Interviewer: The target is endoplasmic reticulum resident protein 27 from Clupeocephala: MLLLLVVSLLVICSTAEDKEITLPRLTDISAAETFIDSAEVVIIGFFETDGQLGFNEFLAAVEEVKSLPAALCSEKEVWAKYSIVSDTISVFRKADLNQQNLEPAKAQNLDKDGVVRFFIINNVRYITEYNQVSAVGLFQSKVKVHLVLFANRGSDNYSELKEQVGSLAPRYTGKMLFVLINGKDEANAQAIEYFKLKSRDLPRVGLYDAESDKTWLMGPGEISAERVQNFCDSFLSGELQKEKETGEPELKSEL

The starting binder is a nanobody: EVQLVESGGGVVQPGRSLRLSCAASGFTVSDSAMSWVRQAPGKGLEWIGDIWLLGSTNYNPSLKSLVTISRDDSTNTLYLQMNSLRAEDTAIYYCAKLKPFYTGTLALWGKGTLVTVSS

Where do they meet?

Designer: All structures and outcomes here are computed, not measured. Numbering is sequential along each chain, with no antibody scheme. The binder's CDR2 loop sits against the target's helix around E193 and the loop after it, while CDR3 reaches a largely aromatic patch formed by target Y130, F139, A191, Y194 and Y208. Binder D31 and K97 form salt bridges with target K196 and D213, respectively.

Interviewer: Does S56D improve predicted recognition of the target?

Designer: No, it worsens greatly. In CDR2, S56 hydrogen-bonds to target E193 through both backbone and side chain. The aspartate variant has no reliable pose, plausibly because it brings two negative charges together.

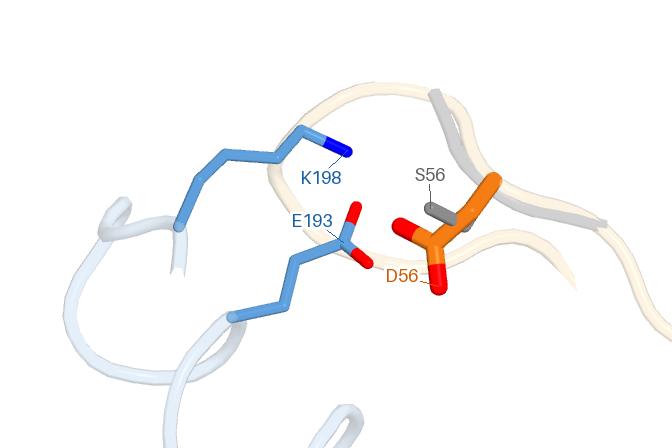
S56D laid onto the earlier pose, with the old side chain gray, the new one orange, and target E193 and K198 blue. Each close-up shows one of several predicted models, with close polar atoms joined by dashes; the text counts only contacts that most of the models share.

Interviewer: S56Y would impair recognition in the model. True?

Designer: True, severely. Tyrosine keeps a hydroxyl, but the binder cannot be placed with confidence. The ring is probably too bulky to reproduce serine's close bonding to target E193.

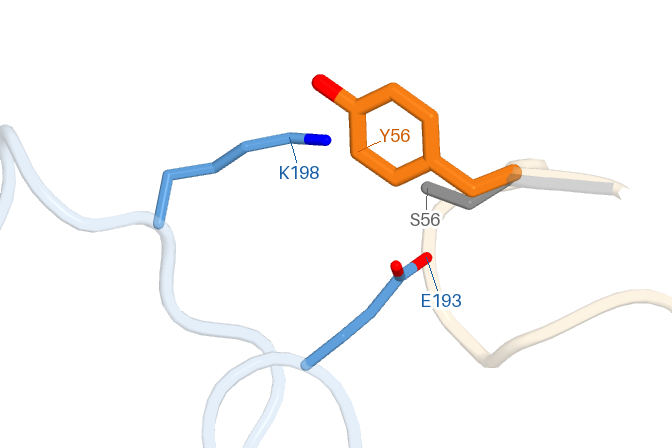
S56Y laid onto the earlier pose, with target E193 and K198.

Interviewer: I'm curious whether L53R is predicted to hold the target more firmly than the running best does.

Designer: No, far less firmly. L53 in CDR2 rests against target E193, Y194 and K196. Arginine gives no dependable arrangement, perhaps because it replaces nonpolar packing with a positive charge near that lysine.

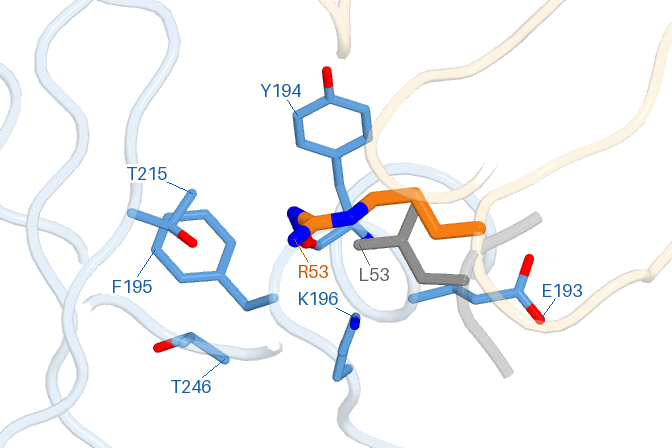
L53R, with target residues including E193, Y194 and K196.

Interviewer: The K97Y design and the running best are expected to bind about equally. True or false?

Designer: False; predicted binding is much worse. K97 in CDR3 pairs with target D213. Neutral tyrosine cannot form that salt bridge, which may be why no convincing complex emerges.

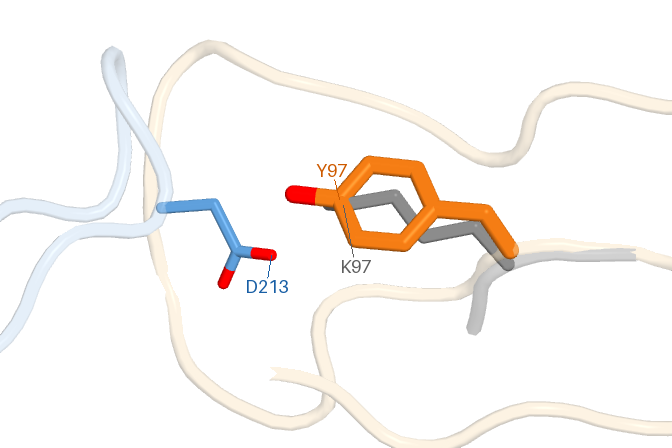
K97Y overlaid on the earlier pose, with target D213.

Interviewer: Does W52S confer better recognition?

Designer: No, modelled recognition falls sharply. W52 in CDR2 lies against target Q190 and E193. Serine is presumably too small to cover that stretch of helix, and the binder's placement becomes uncertain.

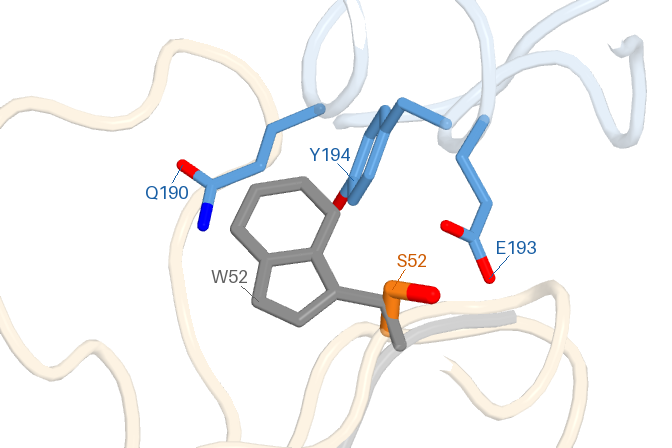
W52S overlaid on the earlier pose, with target Q190, E193 and Y194.

Interviewer: P100S would impair predicted recognition. True?

Designer: Not true; it improves. P100 in CDR3 touches target Y194, whereas serine hydrogen-bonds to target Y208. Binder Y102 also gains contact with target Y130 and Y208, while binder F101 loses contact with target F139. The new hydroxyl and a freer backbone may let the loop settle better. This design becomes the running best.

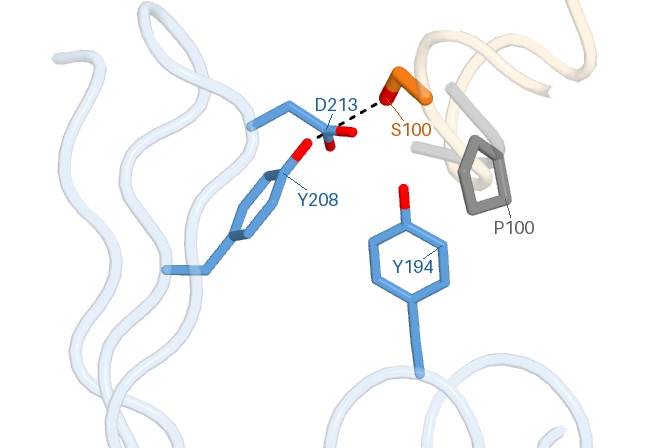
P100S, with target Y194, Y208 and D213.

Interviewer: Does adding A107S leave the target bound more firmly?

Designer: Yes, more firmly in the prediction. Neither residue at this CDR3 position makes lasting contact with the target, so the contacts don't explain the gain. The running best is now P100S+A107S.

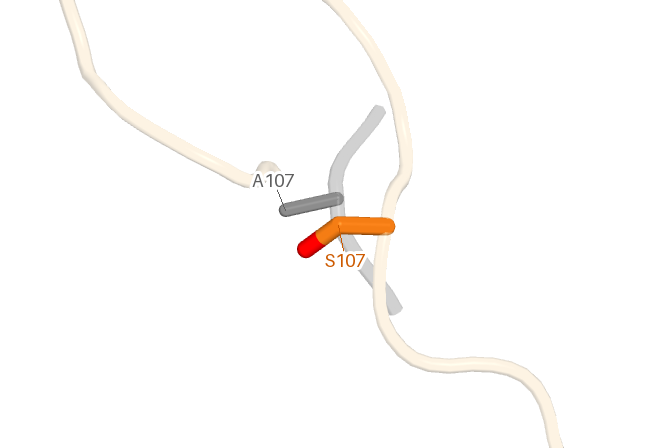
A107S, with no target residue close enough to draw.

Interviewer: With S32A added, predicted binding stays about equal. True or false?

Designer: True, about equal. Neither serine nor alanine at this CDR1 position consistently touches the target. The mutation is not kept.

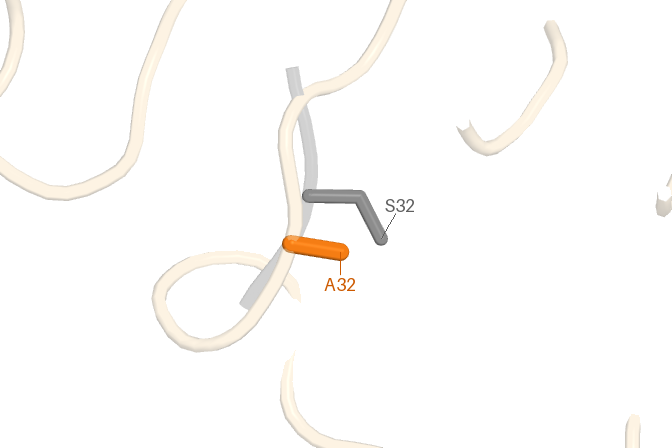
S32A, with no target residue near enough to show.

Interviewer: Does S56Y improve recognition on the P100S+A107S background?

Designer: No, predicted recognition is again far worse. Here S56 hydrogen-bonds to target K198 as well as E193, and tyrosine leaves no trustworthy pose. The CDR3 changes apparently do nothing to accommodate a ring in CDR2.

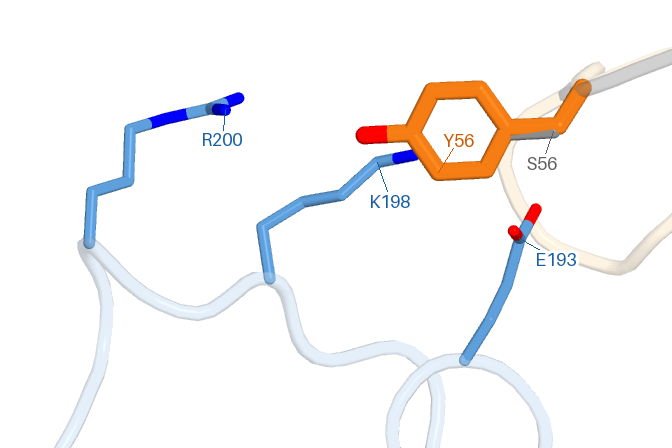
S56Y laid onto the earlier pose, with target E193, K198 and R200.

Interviewer: G104N would impair modelled recognition. True?

Designer: Not true; it improves greatly. Neither glycine nor asparagine at this CDR3 position steadily contacts the target. However, the hydrogen bond from binder S100 to target Y208, which is not steady in P100S+A107S, returns. Asparagine may restrain the loop in a useful shape, though that is an inference. The running best becomes P100S+G104N+A107S.

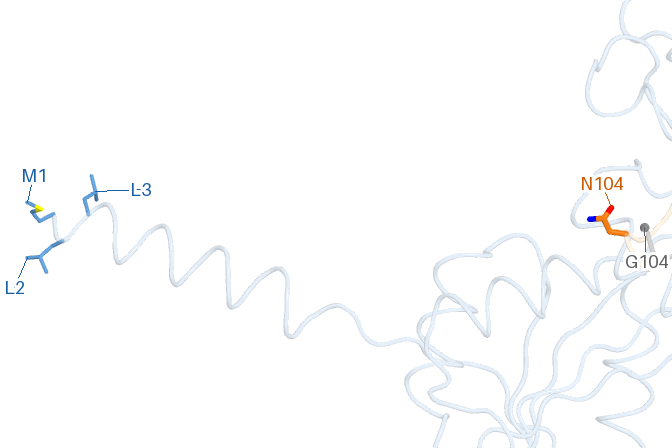
G104N, with target M1, L2 and L3.

Interviewer: I wonder whether G26R leaves the target held more firmly.

Designer: No, about as firmly, by prediction. This CDR1 position has no persistent target contact with either residue, so the added charge seems to find no partner. Glycine stays.

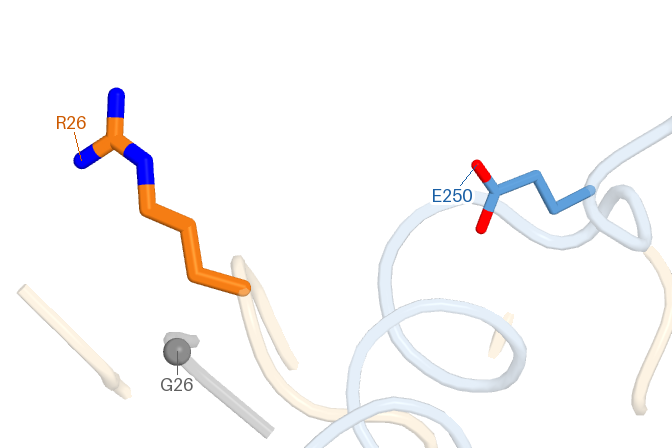
G26R, with target E250.

Interviewer: W52H and the running best bind about equally in the model. True or false?

Designer: False; the variant is predicted to bind far worse. W52 now lies against target Q190, E193 and Y194, and histidine yields no well-defined complex. Since serine also fails, the breadth of tryptophan's double ring probably matters.

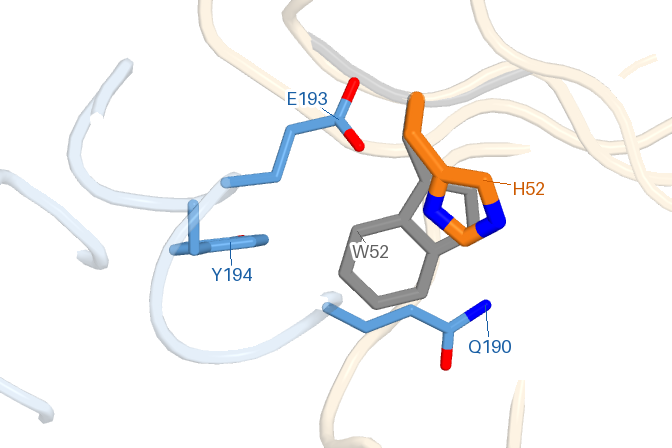
W52H overlaid on the earlier pose, with target Q190, E193 and Y194.

Interviewer: Does K99L confer improved recognition?

Designer: No, computed recognition drops steeply, with no reliable placement. K99 in CDR3 leans on target F139 here, and on target D213 in the starting design. Branched leucine may lack the reach of lysine's flexible chain, or the lost charge may matter.

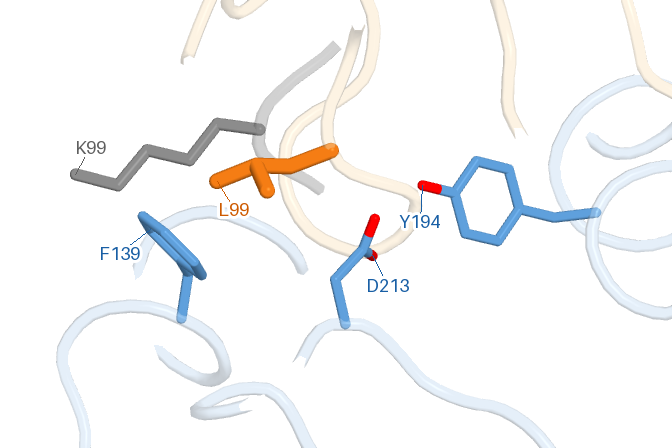
K99L laid onto the earlier pose, with target F139, Y194 and D213.

Interviewer: F101I would impair predicted recognition. True?

Designer: True, heavily. F101 in CDR3 nestles among target Y130, A191, Y194, F195 and Y208, with a backbone hydrogen bond to Y130. Isoleucine is also hydrophobic, yet its pose is uncertain, suggesting that this pocket needs a flat ring.

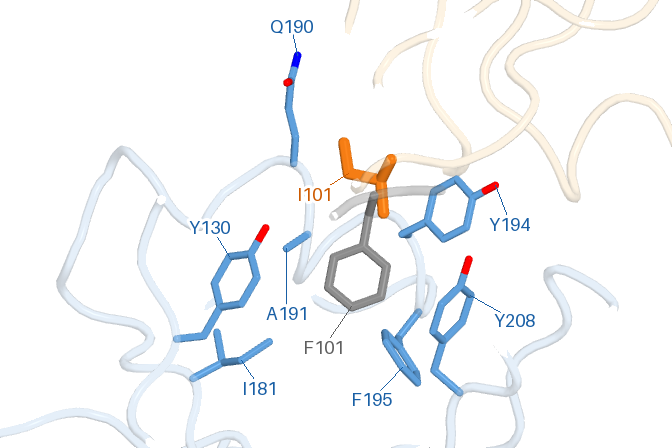
F101I, with target residues including Y130, A191, Y194, F195 and Y208.

Interviewer: Does F101Y leave the target bound more firmly than the running best does?

Designer: No, it is expected to bind far less firmly. Tyrosine keeps the ring, but no dependable pose results. Its hydroxyl may crowd the pocket that phenylalanine fills, or be buried without a partner.

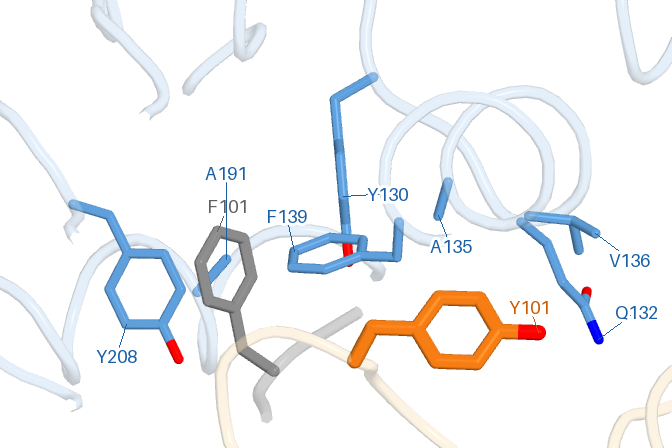
F101Y, with target residues including Y130, F139, A191 and Y208.

Interviewer: Which design is best overall?

Designer: P100S+G104N+A107S, which has a confidently modelled interface and is predicted to bind far better than the start: EVQLVESGGGVVQPGRSLRLSCAASGFTVSDSAMSWVRQAPGKGLEWIGDIWLLGSTNYNPSLKSLVTISRDDSTNTLYLQMNSLRAEDTAIYYCAKLKSFYTNTLSLWGKGTLVTVSS

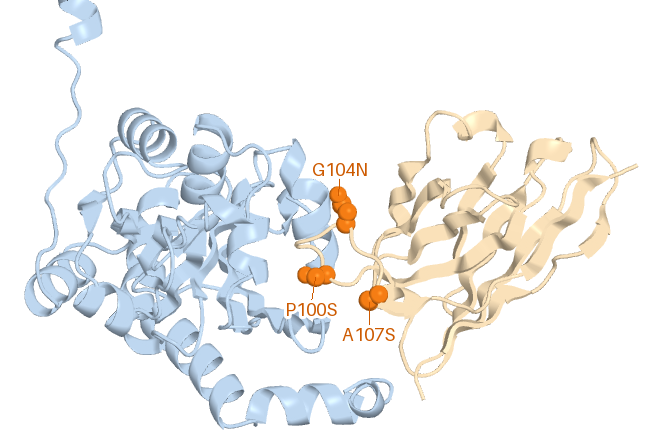
The whole final complex, with the target pale blue, the binder pale orange and the side chains of P100S+G104N+A107S as orange spheres.

Interviewer: What does this target want from a binder?

Designer: The predictions favor a CDR2 that grips target E193 through backbone hydrogen bonds from binder positions 53 to 56, with a broad tryptophan at 52, a nonpolar leucine at 53 and a small serine at 56. Binder D31 and K97 complement the charges of target K196 and D213, although only K97 is tested by mutation.

In CDR3, they favor lysine at 99, phenylalanine at 101 for the aromatic pocket, and serine at 100 to bond with target Y208. Binder Y102 spreads across the neighboring surface and hydrogen-bonds to target H146. Binder N104 and S107 help without steady contacts, possibly by shaping the loop.

They disfavor acid or bulk at binder position 56, smaller residues at 52, arginine at 53, and trading the lysines at 97 and 99 for tyrosine and leucine, respectively. At 101, they argue against both removing the ring and adding a hydroxyl to it.